Biochemist: The target is an SGNH hydrolase-type esterase domain-containing protein from Streptomyces: MACSGARTFNVLGDGQSGEVGQLAAGYLDQNTTLVTLSIGGNDARFSDIMKKCIDLQDPQLTTCPYSELDNQDPVTGEDAPGTTGNLKDWAPKWLHDTVRPRIVKTLTALHTAAPHAKIVLMGYPRLVEKDRSCFPGAYEDVENVWVRGLADNLASEMAGAVSDAGTWAVFSDPRTNFDGKAACGNPETIHAIVETGRERADTEAPAASMKTLHPKIAGARIYADTLEQTLKKM

The starting design is an 85-residue minibinder: SSRQREYRRAARAFRVLALSDDDEDEDEEEPEIDADLEVVVDEESGLRVVRITLPDGEIVVVIGPDPRIAFWAVRGFISRYRRRR

This is the structural model for those sequences.
Amino acid sequence: MACSGARTFNVLGDGQSGEVGQLAAGYLDQNTTLVTLSIGGNDARFSDIMKKCIDLQDPQLTTCPYSELDNQDPVTGEDAPGTTGNLKDWAPKWLHDTVRPRIVKTLTALHTAAPHAKIVLMGYPRLVEKDRSCFPGAYEDVENVWVRGLADNLASEMAGAVSDAGTWAVFSDPRTNFDGKAACGNPETIHAIVETGRERADTEAPAASMKTLHPKIAGARIYADTLEQTLKKM
Amino acid sequence: SSRQREYRRAARAFRVLALSDDDEDEDEEEPEIDADLEVVVDEESGLRVVRITLPDGEIVVVIGPDPRIAFWAVRGFISRYRRRR
Repeated sequence: MACSGARTFNVLGDGQSGEVGQLAAGYLDQNTTLVTLSIGGNDARFSDIMKKCIDLQDPQLTTCPYSELDNQDPVTGEDAPGTTGNLKDWAPKWLHDTVRPRIVKTLTALHTAAPHAKIVLMGYPRLVEKDRSCFPGAYEDVENVWVRGLADNLASEMAGAVSDAGTWAVFSDPRTNFDGKAACGNPETIHAIVETGRERADTEAPAASMKTLHPKIAGARIYADTLEQTLKKM
Repeated sequence: SSRQREYRRAARAFRVLALSDDDEDEDEEEPEIDADLEVVVDEESGLRVVRITLPDGEIVVVIGPDPRIAFWAVRGFISRYRRRR
């Protein structure tokens, strides 16, 4: 099943929490003093949500928070109870009730494998601007408000997971450093969907969408600066 | 100093691996192996593990699906390592 768990449209390129837990035992040890990881976006279905919002593939839905996804749990592949109906009604609860505990479990597994390490959880930026959009179709500026709010919810739950886990975990939050510089921003440091002419695979095909909402090189530098700011405070 | 030269080699090698906007443009340049890095890709998940071994045996690990995330860790590691010196 090539890619059934790996999507062609993948926000910020994180993996599932269970996959990180499986890798931890192979690469961590008693001499490990620092671990950094990016996790939680796939568990949150953030790529699925953003793709739905940008694509608006259901002509009966005109706004992102009133859209629906299938009820699939991205970690287990099974049905995810409570994830049917409008995104606005379940997505924040999913972040709190399911994603946060999964992040805690992953952080704890890393700590068990590397008990002397500080573990830095890398957060997610707000991927879109507050007051502007350059996405085609039915996506409008007002959608940015809800999407940014969901990103803020995810950040809150990730910070909470770090607090739940222990003093050996630290949250590195890039949101402020990306302000004004997201997709459709100025300068744009996160790819928007319409910025796909560079390396097309070609046909408006999945390869172009794989860059959608991924950091450009300047965005990757903002992540690095954020991490450095976090490490200096430790 | 030799530590500062070590940092520059590590950062440059990592930047080649991690941070070209033109990487999908076949920036096929062989990564410089100026630092003690091990890069592993998990085929099922696409996750990458970058394991950095410091001269004193200390291990720094970056876990993520994107080489650019690994670059963040190298910059952070260089900064932290210098502070401890």

Where do they meet?

Structural biologist: The binder's third strand pairs with the target's backbone between Asn31 and Ser38. Its first two strands cover target Val20, Leu23 and Tyr27, and its second helix rests against target Ala220 and Ala224. All structures and binding effects here are computed, not measured.

Biochemist: Binder Asp25, in a loop, has no stable contact, while third-strand Ile59 pairs with the target backbone and touches target Asn31 and Thr32. Does D25S/I59V gain affinity?

Structural biologist: No, predicted affinity is about unchanged. Valine keeps isoleucine's contacts, and Ser25 reaches target Ile217 without evident benefit. The starting design remains our reference, the best so far.

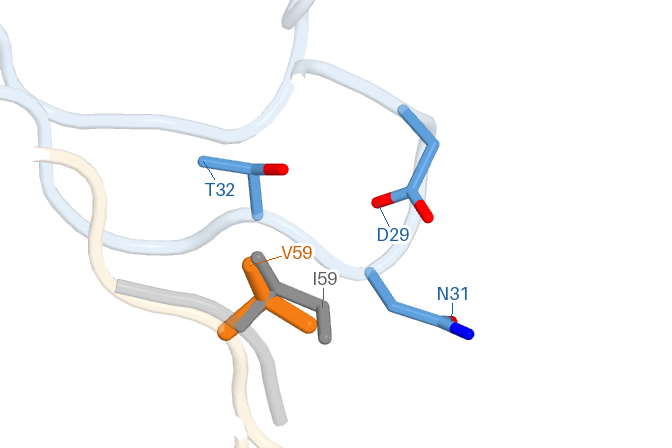
I59V beside target Asp29, Asn31 and Thr32, with the old side chain gray, the new one orange and target residues blue. Here and below, any dashes link polar atoms that lie close in one sampled model; a bond that most other predictions lack is treated as absent in the text.

Biochemist: Binder loop residue Glu24 grazes target Lys211, third-strand Val62 grazes target Thr36, and second-helix Arg75 has no lasting partner. Is E24D/V62M/R75Y tolerated?

Structural biologist: Yes, with modelled affinity about level, so the reference stays. Asp24 forms a salt bridge with target Lys216, Met62 settles against target Thr36, and Tyr75 stays free. Added contacts apparently need not help.

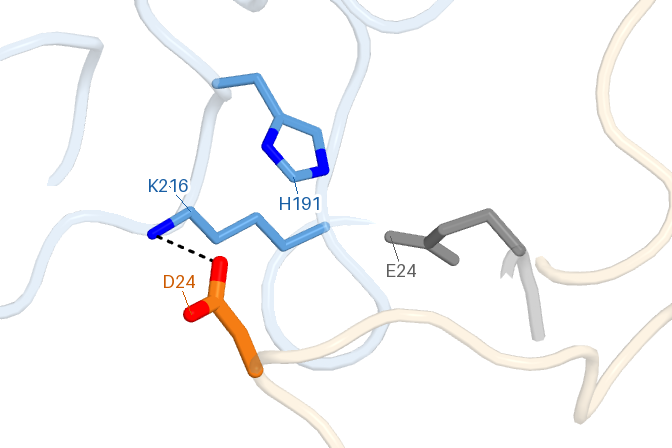
E24D near target His191 and Lys216, with the old binder overlaid on the new pose.

Biochemist: Binder Val60, on the third strand, lies against target Leu34, loop Asp66 is unengaged, and second-helix Trp72 covers target Ala220 and Ala224. Can you tell me whether V60D/D66N/W72L damages the interface?

Structural biologist: Yes, predicted binding suffers badly. Asp60 still faces target Leu34, Asn66 brushes target His214, and Leu72 meets target Tyr223. A charge pressed against leucine is plausibly costly, though losing the tryptophan's contacts may contribute.

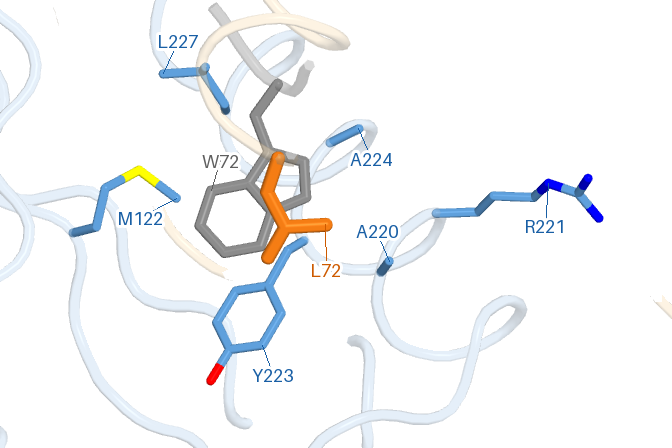
W72L among target Met122, Ala220, Arg221, Tyr223, Ala224 and Leu227.

Biochemist: Binder Arg51, on the second strand, leans on target Tyr27, hydrogen-bonds to its backbone and salt-bridges target Asp29. First-strand Glu38 skims that tyrosine, and second-helix Arg80 is free. Is E38K/R51Y/R80K likely to gain or lose affinity?

Structural biologist: It is expected to lose a great deal. Tyr51 keeps hold of target Tyr27 but lacks the salt bridge, Lys38 disengages, and Lys80 just reaches target Leu231. Altered charge around target Tyr27 may matter, but no edit is isolated.

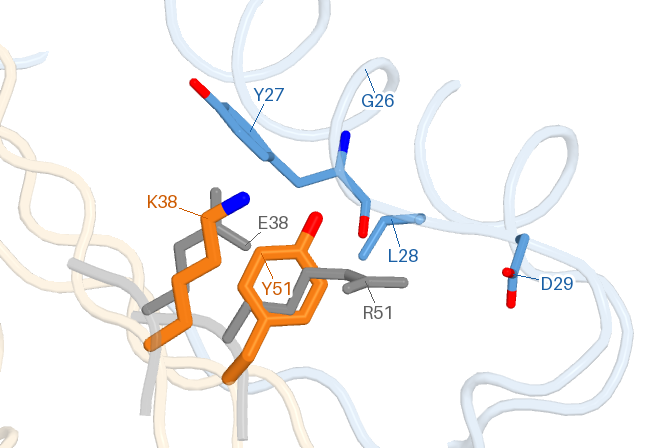
R51Y/E38K beside target Gly26, Tyr27, Leu28 and Asp29.

Biochemist: Binder Ile63, in the paired strand, nestles against target Leu37 and Leu110, and loop Pro65 meets target Gly13 and Asp14. I63Q/P65E: good idea or bad for binding?

Structural biologist: Bad; computed binding drops. The pose shifts, and Gln63 keeps its backbone pairing but loses target Leu110, while Glu65 only skims target Ser38 and Tyr124. A polar amide probably suits those leucines poorly.

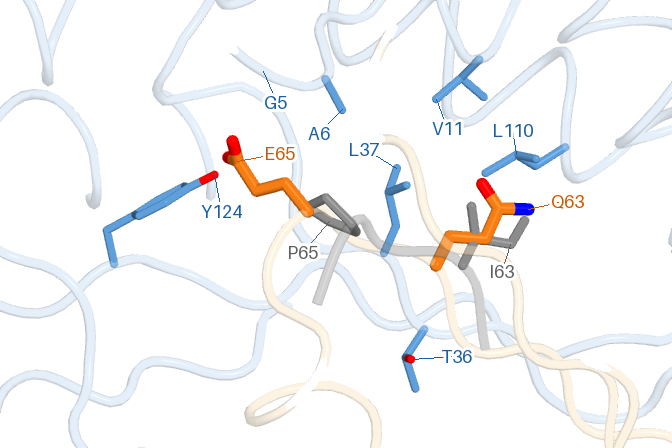
I63Q/P65E with target Gly5, Ala6, Val11, Thr36, Leu37, Leu110 and Tyr124.

Biochemist: Binder Arg15 and Arg75, on the first and second helices, make no persistent contact. Characterise the outcome of R15T/R75Q.

Structural biologist: Essentially unchanged predicted binding, presumably because neither replacement engages the target either. The starting design is still the reference.

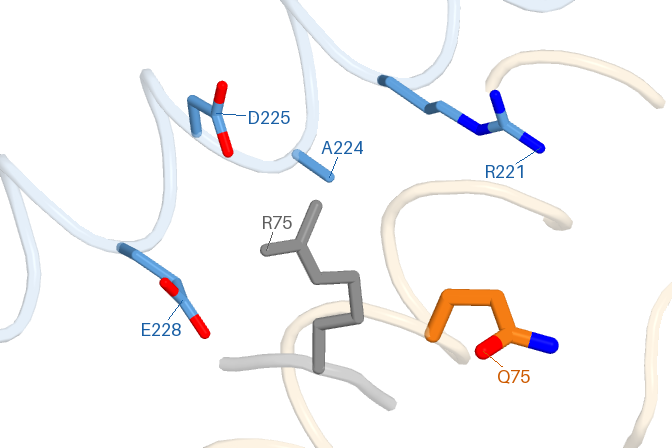
R75Q with target Arg221, Ala224, Asp225 and Glu228.

Biochemist: Binder Ile59 touches target Asn31 and Thr32, while third-strand Gly64 and loop Asp66 lack partners. Does I59S/G64E/D66N gain affinity?

Structural biologist: Yes, predicted affinity improves, and this variant becomes the reference. Ser59 keeps the pairing and hydrogen-bonds to target Thr32, Glu64 hydrogen-bonds to target Ser38, and Asn66 grazes target Pro215. Binder Ser45 also gains a backbone bond to target Ala6. Polar partners for the target's hydroxyls may secure both ends of the strand, though the edits share the credit.

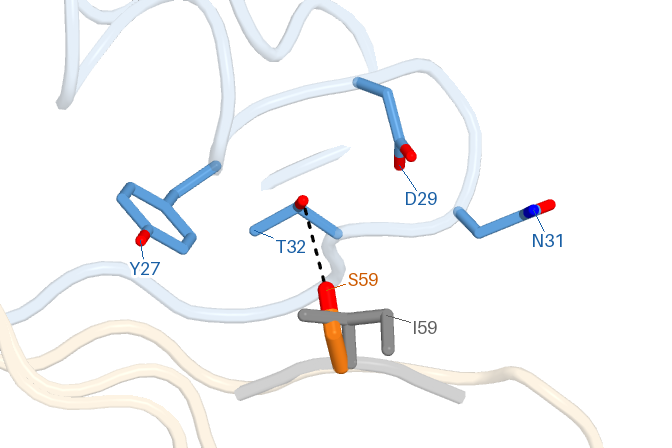
I59S beside target Tyr27, Asp29, Asn31 and Thr32.

Biochemist: Now binder Glu38 contacts target Tyr27. On the second helix, Arg68 meets target Ile217, and Trp72 covers target Ala220 and Arg221. Is E38Q/R68P/W72F tolerated?

Structural biologist: No, modelled affinity falls. The binder shifts, and although Phe72 spreads along the target helix, Gln38 and Pro68 make only glancing contact. Proline lacks arginine's reach and constrains the backbone, which could unseat the binder's helix.

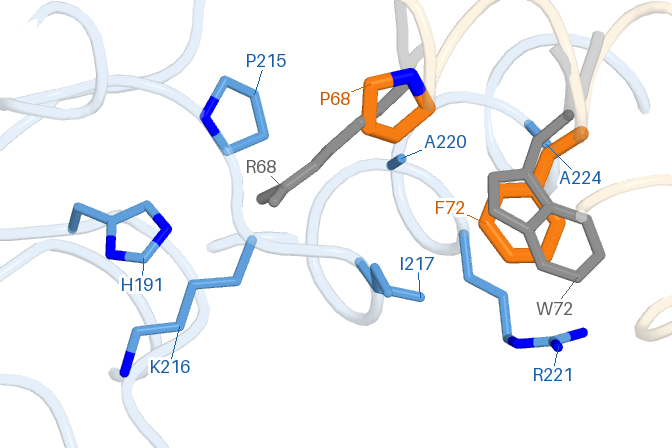
W72F/R68P with target His191, Pro215, Lys216, Ile217, Ala220, Arg221 and Ala224.

Biochemist: Binder Arg51 now simply rests on target Tyr27, and Ser59 bonds to target Thr32. Val61, midway along the paired strand, tucks against target Leu28 and Thr32. Does R51L/S59Q/V61Q damage the interface?

Structural biologist: Yes, binding is predicted to suffer severely. No reliable arrangement emerges, so there are no new contacts to interpret. My guess is that glutamine is too long and polar for Val61's place.

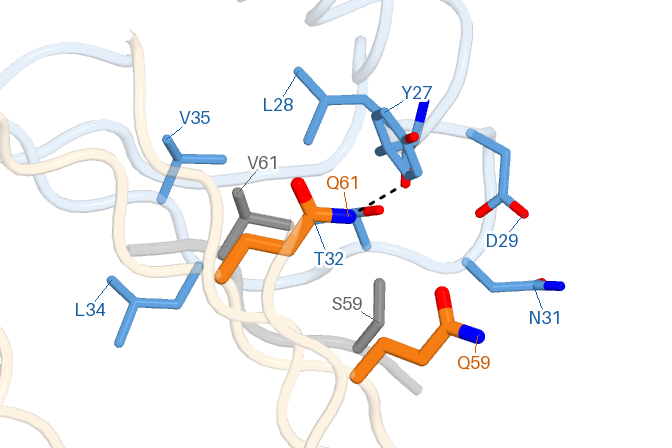
V61Q/S59Q with target Tyr27, Leu28, Asp29, Asn31, Thr32, Leu34 and Val35.

Biochemist: Binder Ile63 fits against target Val35, Leu37 and Leu110, and Glu64 bonds to target Ser38. Assess whether I63V/E64D gains or loses affinity.

Structural biologist: It is expected to lose affinity. Val63 picks up target Ala24 but gives up target Val35, Leu110 and the backbone bond to Ser38, which binder Asp64 scarcely reaches. Both edits preserve chemistry while removing a carbon, so length seems important.

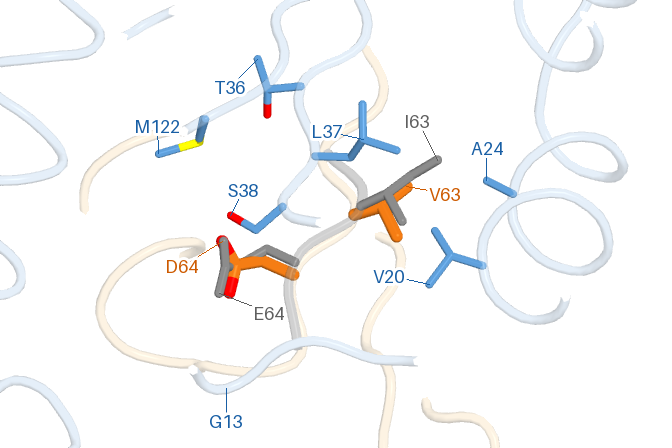
I63V/E64D with target Gly13, Val20, Ala24, Thr36, Leu37, Ser38 and Met122.

Biochemist: Binder Glu58, on the third strand, hydrogen-bonds to target Thr33, and second-helix Ala73 hardly reaches target Ala224 and Leu227. E58R/A73V: good idea or bad?

Structural biologist: Good; computed affinity rises, and both edits join the reference. Val73 sits against target Ala224 and Leu227, while Arg58 touches target Thr33 without the hydrogen bond. Filling a hydrophobic gap is the likelier explanation, though the edits are not separated.

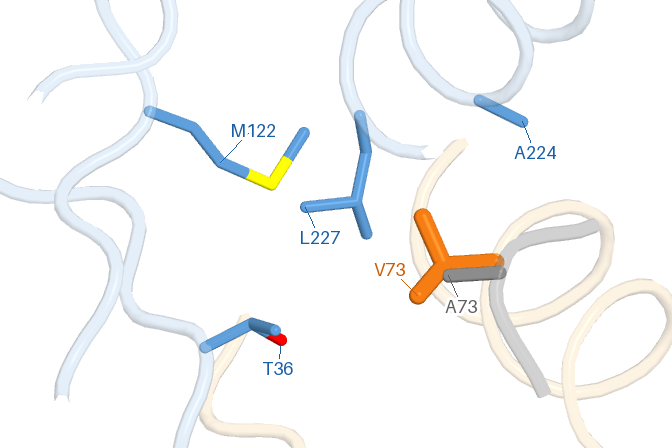
A73V among target Thr36, Met122, Ala224 and Leu227.

Biochemist: Binder Val60 touches target Leu34. On the second helix, Phe77 lies among target Leu34, Thr36, Leu227 and Leu231, and Arg80 salt-bridges target Glu228. Characterise the outcome of V60A/F77E/R80E.

Structural biologist: Impaired binding, as modelled. Ala60 still meets target Leu34. Glu77 hydrogen-bonds to target Thr36 but abandons target Leu227 and Leu231, and Glu80 sits near target Glu228. Lost hydrophobic cover and charge repulsion probably both hurt.

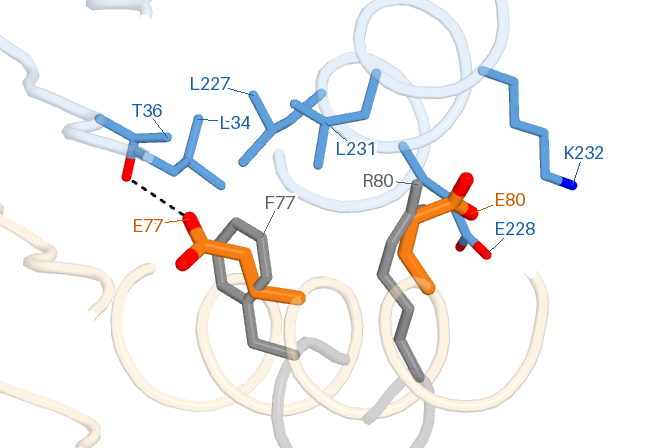
F77E/R80E with target Leu34, Thr36, Leu227, Glu228, Leu231 and Lys232.

Biochemist: Binder loop residue Ser45 touches target Phe9, and Trp72 lies over target Ala220 and Arg221. Does S45T/W72E gain affinity?

Structural biologist: Yes, predicted affinity improves, making this the reference. Glu72 keeps the tryptophan's neighbours and adds a salt bridge to target Arg221, while Thr45 moves onto target Gly5 and Ala6. Complementary charge may be worth more than bulk here, though the threonine could also help.

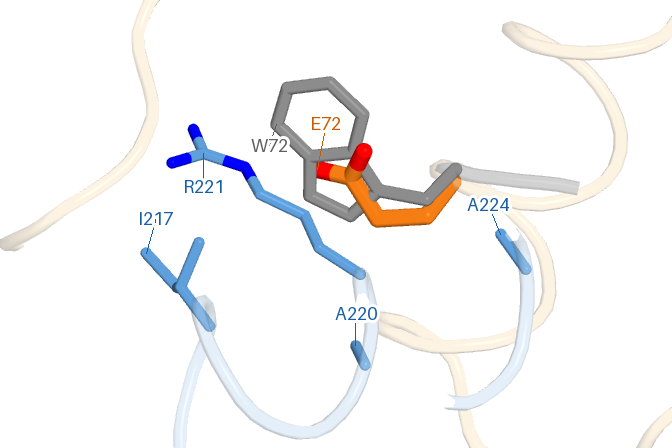
W72E beside target Ile217, Ala220, Arg221 and Ala224.

Biochemist: Binder Arg58 touches target Thr33, Ser59 bonds to target Thr32, and second-helix Ile69 contacts target Pro215, Ala220 and Tyr223. Is R58Q/S59H/I69K tolerated?

Structural biologist: Yes, expected affinity holds, and the reference stays. Gln58 still touches target Thr33, His59 keeps the backbone pairing, and Lys69 retains target Tyr223 while hydrogen-bonding to target Ser38. Gains and losses may cancel.

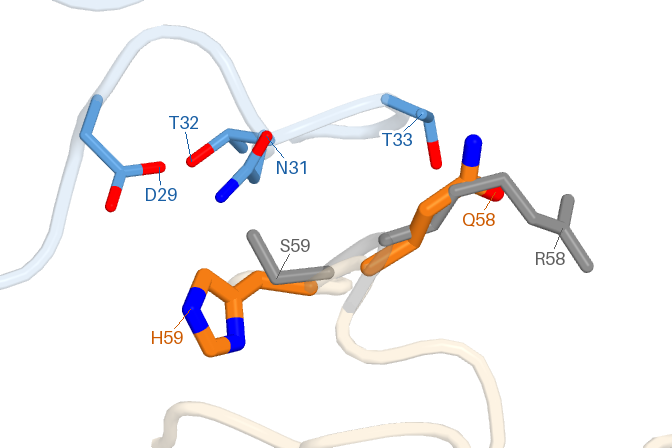
S59H/R58Q beside target Asp29, Asn31, Thr32 and Thr33.

Biochemist: Binder Leu47, on the second strand, rests on target Ala6 and Val20, Ser59 pairs with target Asn31 and Thr33, and Arg80 bridges to target Glu228. Would L47K/S59E/R80I damage the interface?

Structural biologist: Yes, predicted binding suffers greatly. The pose moves, and Lys47 trades hydrophobic contact for a salt bridge with target Glu19. Glu59 loses the bonds to target Asn31 and Thr32, and Ile80 touches target Glu228 without offsetting its charge. The new bridge apparently cannot repay those losses.

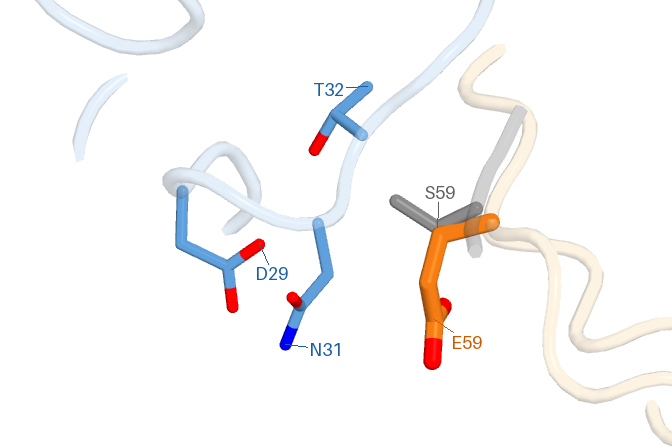
S59E beside target Asp29, Asn31 and Thr32.

Biochemist: Binder Ser2, on the first helix, has no regular partner, and Pro65 now leans on target Ser38. Is S2I/P65N likely to gain or lose affinity?

Structural biologist: Likely neither; computed affinity holds, and the reference stands. Neither new residue engages the target, suggesting that the proline's contact is dispensable.

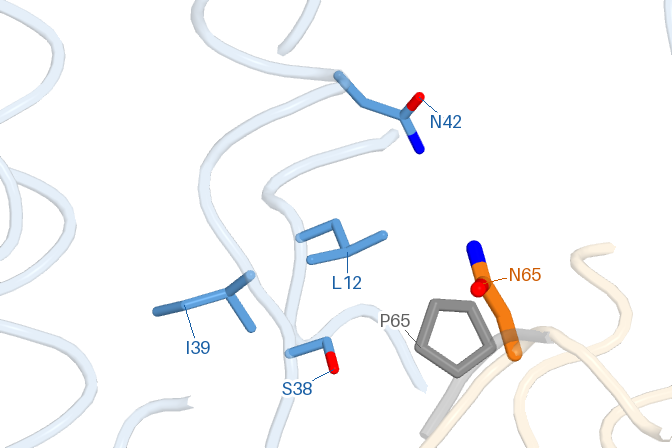
P65N with target Leu12, Ser38, Ile39 and Asn42.

Biochemist: Which design is best overall?

Structural biologist: The one carrying S45T/E58R/I59S/G64E/D66N/W72E/A73V, predicted to bind far better than the start: SSRQREYRRAARAFRVLALSDDDEDEDEEEPEIDADLEVVVDEETGLRVVRITLPDGRSVVVIEPNPRIAFEVVRGFISRYRRRR

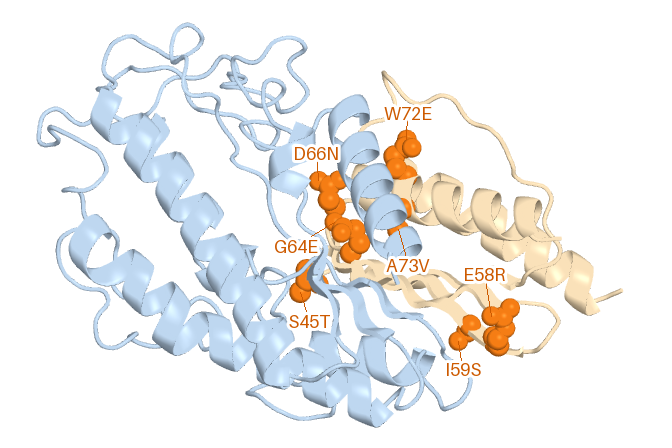
The whole final complex, with the target pale blue, the binder pale orange and side chains that differ from the start as orange spheres.

Biochemist: What does this target want from a binder?

Structural biologist: The edits come in groups, so each position's preference is an inference. The predictions favor a paired third strand with hydrophobic Val60, Val61 and Ile63, flanked by hydrogen-bonding Ser59 and Glu64, although position 59 also accepts histidine. On the second strand, they favor keeping Leu47 against target Val20 and Arg51 against target Tyr27.

Along the binder's second helix, they favor hydrophobic Val73 and Phe77 around target Leu227, long Arg68 beside target Ile217, and complementary charges: Glu72 for target Arg221 and Arg80 for target Glu228. They disfavor variants that put polar or charged side chains at binder positions 47, 60, 61, 63 or 77, shorten 63 and 64 together, place proline at 68, or set an acid against target Glu228.